# Mutating a minibinder against a DUF1694 domain-containing protein

Target sequence: MTDINKVIMEKAQGGVKLNPDEQRRFLGTFEERVLASCSIEQANSSLIRSHFKEMLNSIMKNCQPVIVKISPEVESSNQIFYLKTSKELGCEATIVSSDYQASPFGLIVHSDHLVQVDDKDMSQQFASLLQPAEKPVKEKRSLWKKWFG

Starting binder sequence: SNFPFPSEKLKRVVLRILRELGKSEKDIEYLLKADDKGIYALVLKDGAAFFIYKDGSVEQVEPAQQ

The site on this DUF1694 domain-containing protein comprised a helical stretch from Ser76 to Glu88, a strand from Ala93 to Ile95, and the loop residues Glu75 and Ser97. All structures and binding changes described here were computed, not observed in experiments.

The 66-residue starting binder could not be placed on the target with confidence. Each candidate was made from the best design so far and compared with it.

## p.Glu59Arg

Scoring p.Glu59Arg suggested better binding to the target. Swapping a negative charge for a positive one in the binder's fourth strand gave a design that could be placed on the site. Arg59 made no consistent contact, however, so no direct interaction explained the gain. The mutation was kept.

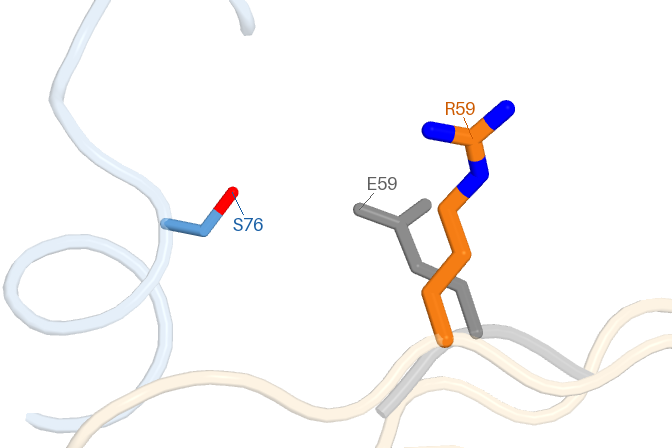
p.Glu59Arg and target Ser76, with the old side chain in gray, the new one in orange and the target in blue. Each close-up shows one of several predicted models, with close polar atoms joined by dashes; the text follows the consensus of the predictions, so the two can differ.

## p.Val43Ile and p.Ala49Glu

The binder next received p.Val43Ile and p.Ala49Glu, and the predicted outcome was a large improvement. The old residues, on the second and third strands, had only grazed target Ile80. Ile43 now packed against target Ile80 and Lys84, while Glu49 lay against Ile80 and hydrogen-bonded to target Ser77. Binder Arg59 also gained a hydrogen bond to target Ser76.

The longer side chains probably reached the helix more fully, though their contributions could not be separated. Both were carried forward.

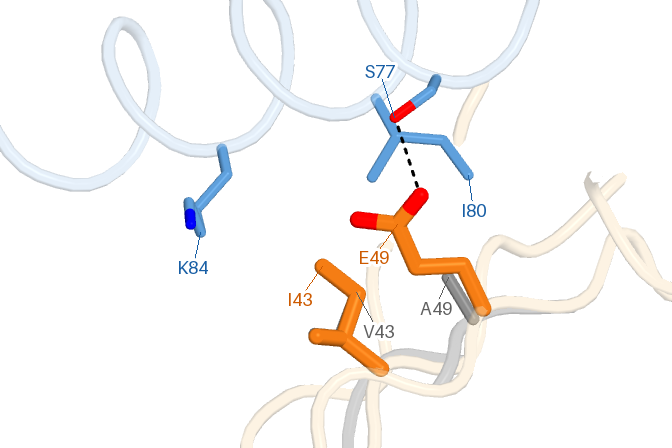
p.Val43Ile and p.Ala49Glu with target Ser77, Ile80 and Lys84.

## p.Ala34Asn

Predicted affinity after p.Ala34Asn turned out far lower. Ala34, in a binder loop, had formed a backbone-to-backbone hydrogen bond with target Ile95. Asn34 packed against Ile95 and still bonded to its backbone, while binder Asp36 and Phe51 gained contacts with target Ser97 and Ser76, respectively. These contacts did not explain the decline, and alanine stayed.

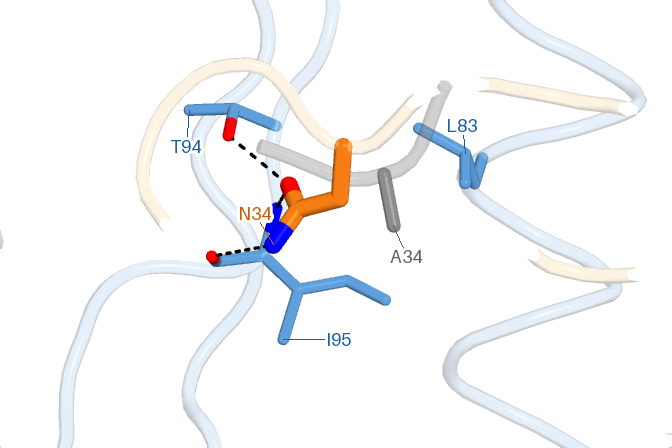
p.Ala34Asn with target Leu83, Thr94 and Ile95.

## p.Ala34Gln and p.Arg59Lys

The candidate carrying p.Ala34Gln and p.Arg59Lys was modelled as a much weaker binder than the best design so far. Binder Ala34 and Arg59 had hydrogen-bonded to target Ile95 and Ser76, respectively, but this variant had no reliable placement. Neither mutation could be blamed individually, and both were dropped.

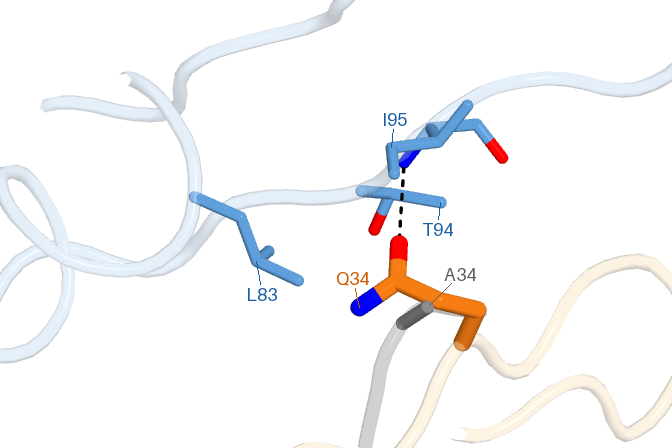
p.Ala34Gln with target Leu83, Thr94 and Ile95.

## p.Ala34Trp and p.Ala41Leu

With p.Ala34Trp and p.Ala41Leu, the binder was expected to hold the target far less tightly. Ala34 had bonded to target Ile95, and Ala41, on the second strand, had rested against target Ile80. With both enlarged, no dependable complex emerged. Crowding was a plausible but untested cause, and the pair was discarded.

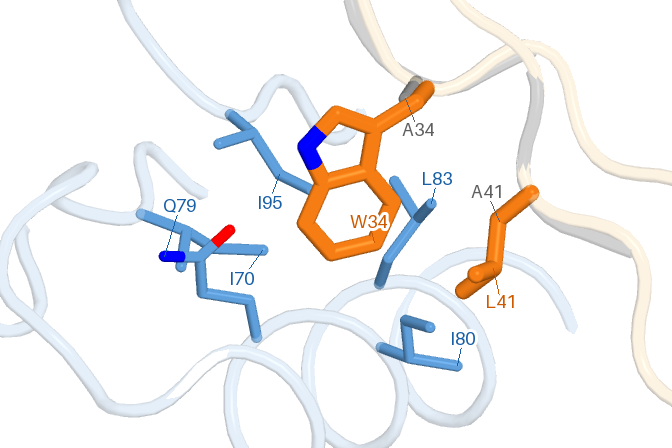
p.Ala34Trp and p.Ala41Leu, laid onto the earlier pose, with target Ile80, Leu83 and Ile95.

## p.Lys37Glu and p.Ile43Met

The computed effect of p.Lys37Glu with p.Ile43Met was strongly unfavorable. Loop residue Lys37 had only brushed target Ser97, whereas Ile43 had packed against target Ile80 and Lys84. Neither replacement held a contact, and binder Val61 lost its packing on Ile80. Flexible methionine may have fitted less well than branched isoleucine, but the charge reversal could also have mattered. Neither was kept.

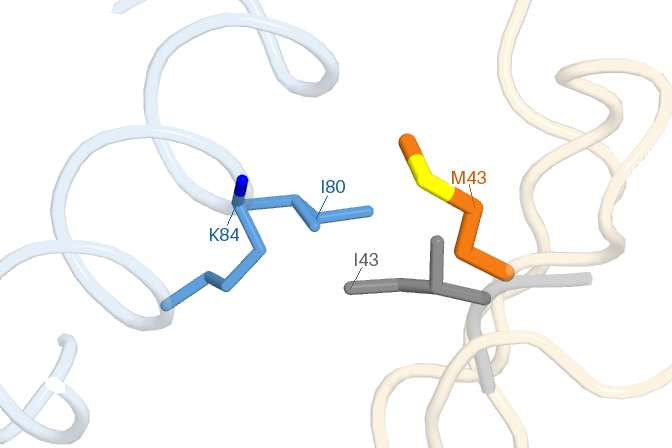
p.Ile43Met with target Ile80 and Lys84.

## p.Ala34Ser

Scoring p.Ala34Ser suggested much poorer binding. Ser34 packed against target Ile95, but the backbone-to-backbone hydrogen bond was gone. Serine adds just a hydroxyl to alanine, so this position appeared sensitive even to small changes. Alanine was retained.

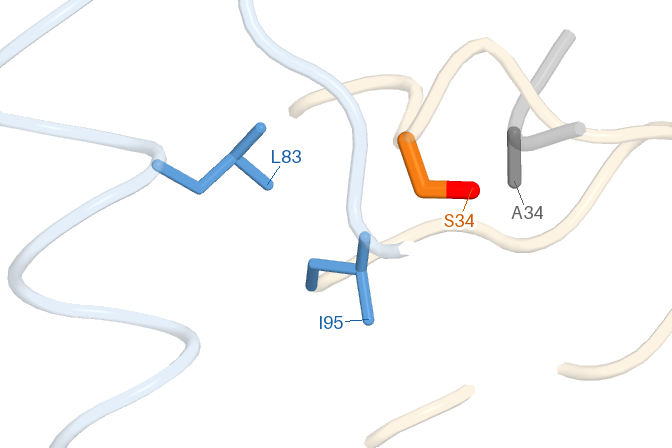
p.Ala34Ser with target Leu83 and Ile95.

## p.Glu49Arg

Introducing p.Glu49Arg brought a decline in predicted binding. Arg49 still packed against target Ile80 but lacked glutamate's hydrogen bond to target Ser77, and binder Ala41 lost its contact with Ile80. A carboxylate, which can accept a bond from a serine hydroxyl, seemed to suit this spot better than a longer, positive side chain. Glu49 stayed.

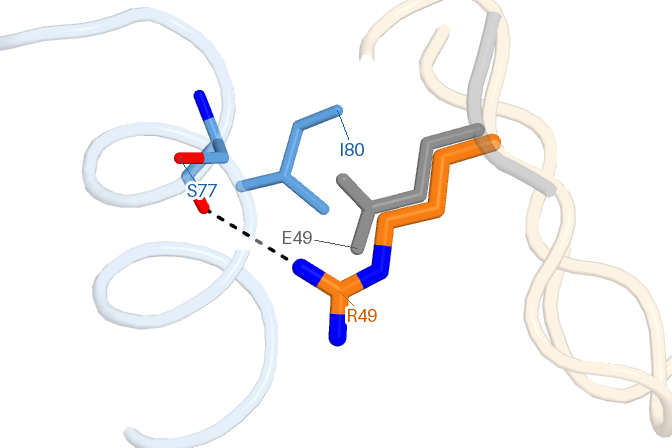
p.Glu49Arg with target Ser77 and Ile80.

## p.Ile39Arg

Modelled affinity after p.Ile39Arg came out higher. Ile39, in a binder loop, had made no lasting contact, whereas Arg39 packed against target Ile95. Arginine's long carbon chain can lie against a nonpolar residue while its charged tip stays in water, so the benefit may have come from reach. This candidate became the best design so far.

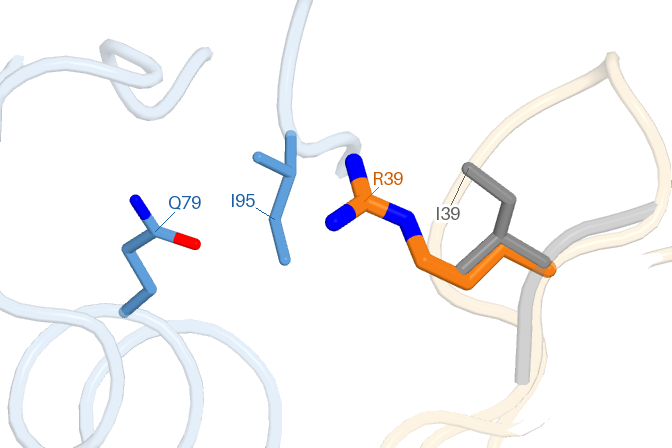
p.Ile39Arg with target Gln79 and Ile95.

## p.Tyr30Asn

The p.Tyr30Asn candidate was predicted to be a roughly equivalent binder. Tyr30, on the first strand, had packed against target Lys84 and Glu88 and hydrogen-bonded to Glu88. The shorter Asn30 kept only the Lys84 packing, but binder Glu29 gained a salt bridge to that lysine, perhaps offsetting the loss. Tyrosine remained.

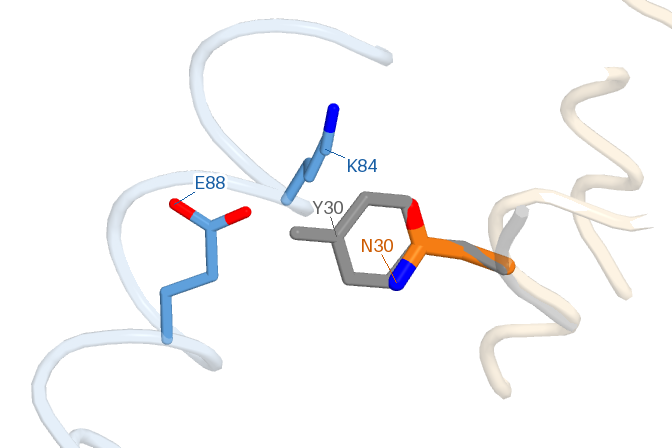
p.Tyr30Asn with target Lys84 and Glu88.

## p.Ala34Lys and p.Ala64Asn

The candidate with p.Ala34Lys and p.Ala64Asn was expected to bind far more weakly. Ala34 had bonded to target Ile95, while Ala64, in a loop near the binder's end, had only skimmed target Glu75, Ser77 and Asn78. The variant could not be confidently positioned. Earlier results cast suspicion on position 34, without clearing position 64, and both mutations were dropped.

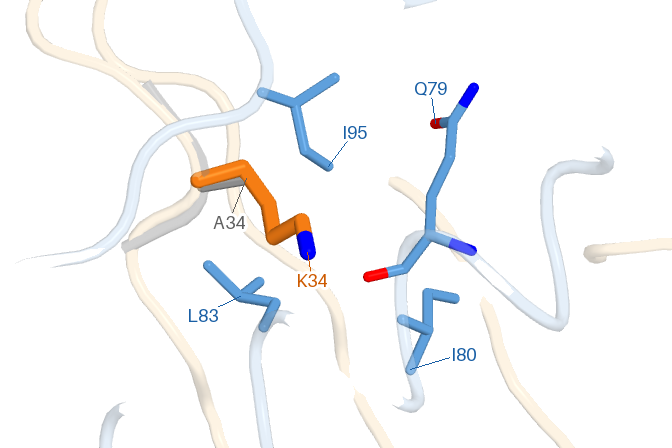
p.Ala34Lys, laid onto the earlier pose, with target Gln79, Ile80, Leu83 and Ile95.

## p.Ala34Gln

On its own, p.Ala34Gln had a strongly unfavorable computed effect. Where alanine had bonded to the backbone of target Ile95, glutamine left no trustworthy complex to inspect. It was therefore enough to disrupt this design without the p.Arg59Lys that had accompanied it earlier, and was not kept.

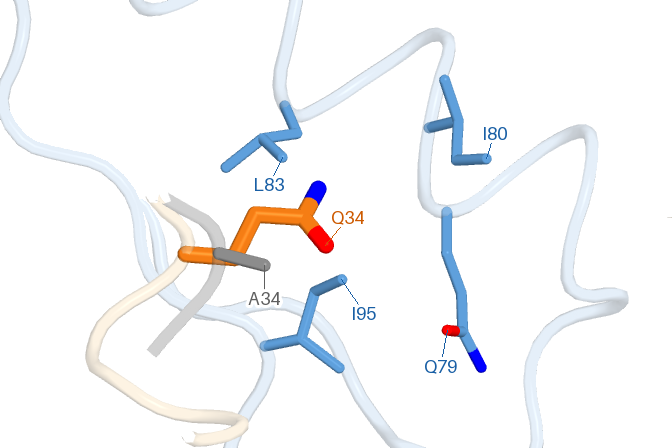
p.Ala34Gln, laid onto the earlier pose, with target Gln79, Ile80, Leu83 and Ile95.

## p.Asp35Asn

Scoring p.Asp35Asn suggested essentially unchanged binding. Both residues made only glancing contact with target Thr94 and Ile95, so the charge at this loop position seemed to matter little. Binder Ala34 gained packing on Ile95, and binder Phe51 on target Ser76, without evident benefit. Asp35 stayed.

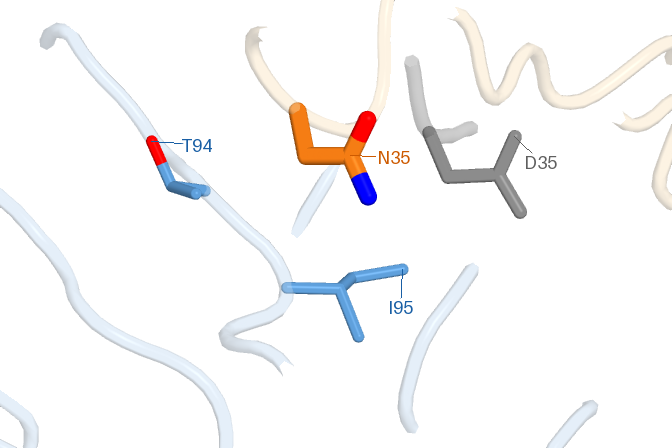
p.Asp35Asn with target Thr94 and Ile95.

## p.Ala34Phe

Making p.Ala34Phe led to a steep decline in predicted binding. Phe34 preserved the backbone hydrogen bond with target Ile95 and packed against both Ile95 and target Leu83. Meanwhile, binder Phe51 traded its contact with Ile95 for one with target Ser76.

Neither losing the backbone bond nor bulk alone could account for all the results at position 34. The loop may have needed a close fit that, of the residues tried, only alanine provided. It was retained.

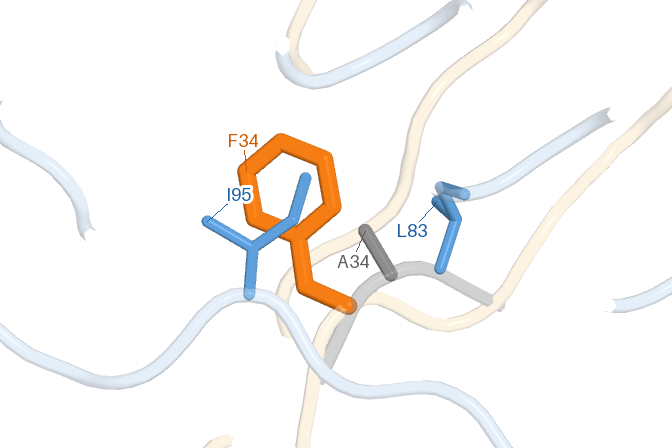
p.Ala34Phe with target Leu83 and Ile95.

## p.Ala41Arg and p.Phe51Met

Computed affinity after p.Ala41Arg and p.Phe51Met was far lower. Ala41 had packed against target Ile80, and Phe51, on the third strand, against target Ile80 and Ile95. No reliable placement survived. Either a large charged group on this nonpolar patch or the loss of the aromatic ring could have been responsible. Both mutations were discarded.

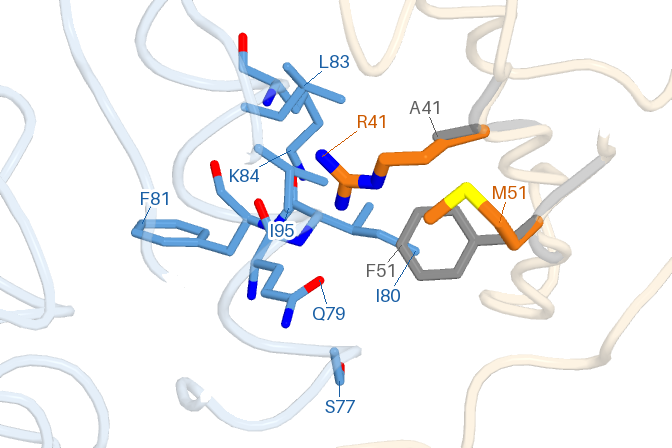
p.Ala41Arg and p.Phe51Met, laid onto the earlier pose, with target Ile80, Leu83 and Ile95.

## p.Phe51Tyr

The p.Phe51Tyr candidate was modelled as binding about as well as the best design so far. Tyr51 kept the packing on target Ile80 and Ile95 and added a hydrogen bond to target Gln79. That bond may only have repaid the cost of taking polar groups out of water. Phenylalanine stayed.

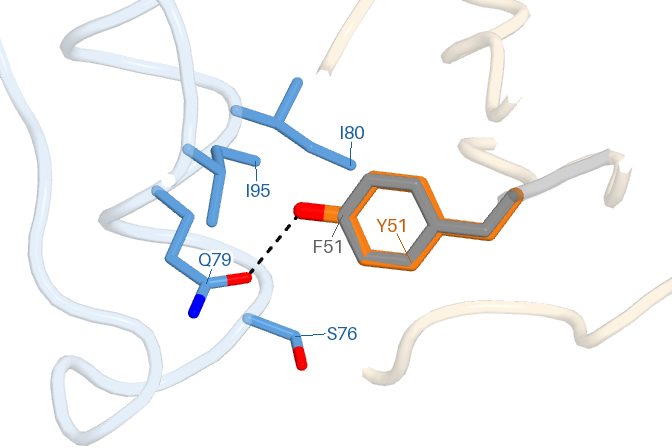
p.Phe51Tyr with target Ser76, Gln79, Ile80 and Ile95.

## The resulting design

The best design overall combined p.Ile39Arg, p.Val43Ile, p.Ala49Glu and p.Glu59Arg. It had a confidently modelled interface and was predicted to bind far better than the starting binder.

Final binder sequence: SNFPFPSEKLKRVVLRILRELGKSEKDIEYLLKADDKGRYALILKDGAEFFIYKDGSVRQVEPAQQ

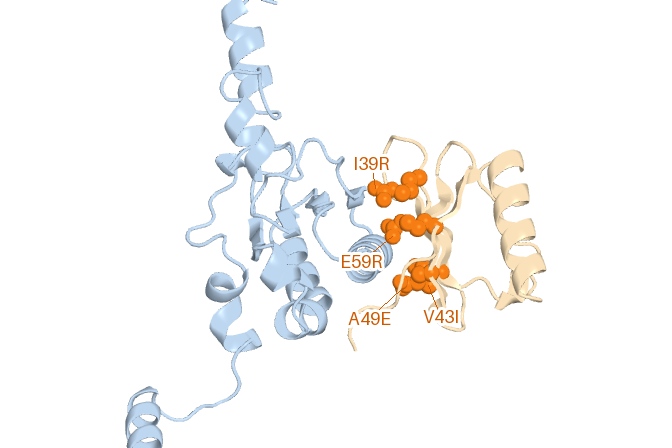
The whole final complex, with the target in pale blue, the binder in pale orange and the side chains that differ from the start as orange spheres.

## What this target wants from a binder

The predictions favored close packing around target Ile80, supplied by binder Ala41, Ile43, Glu49, Phe51 and Val61. Either phenylalanine or tyrosine served at position 51, bridging to target Ile95. Glutamate was preferred over arginine at 49, although its bond to target Ser77 was absent from the final model.

At target Ile95, they favored alanine at binder position 34, hydrogen-bonded through its backbone, and the long side chain of Arg39. Around the edges, binder Arg59 bonded to target Ser76, Leu32 packed against target Leu83, Lys84 and Lys87, and the Lys33 backbone bonded to Lys87. Binder positions 30 and 35 each tolerated asparagine.

Above all, the predictions argued against replacing binder Ala34. Enlarging Ala41 or putting methionine at 43 or 51 also looked risky, though these were tried only alongside other mutations. Added contacts alone did not guarantee better predicted binding.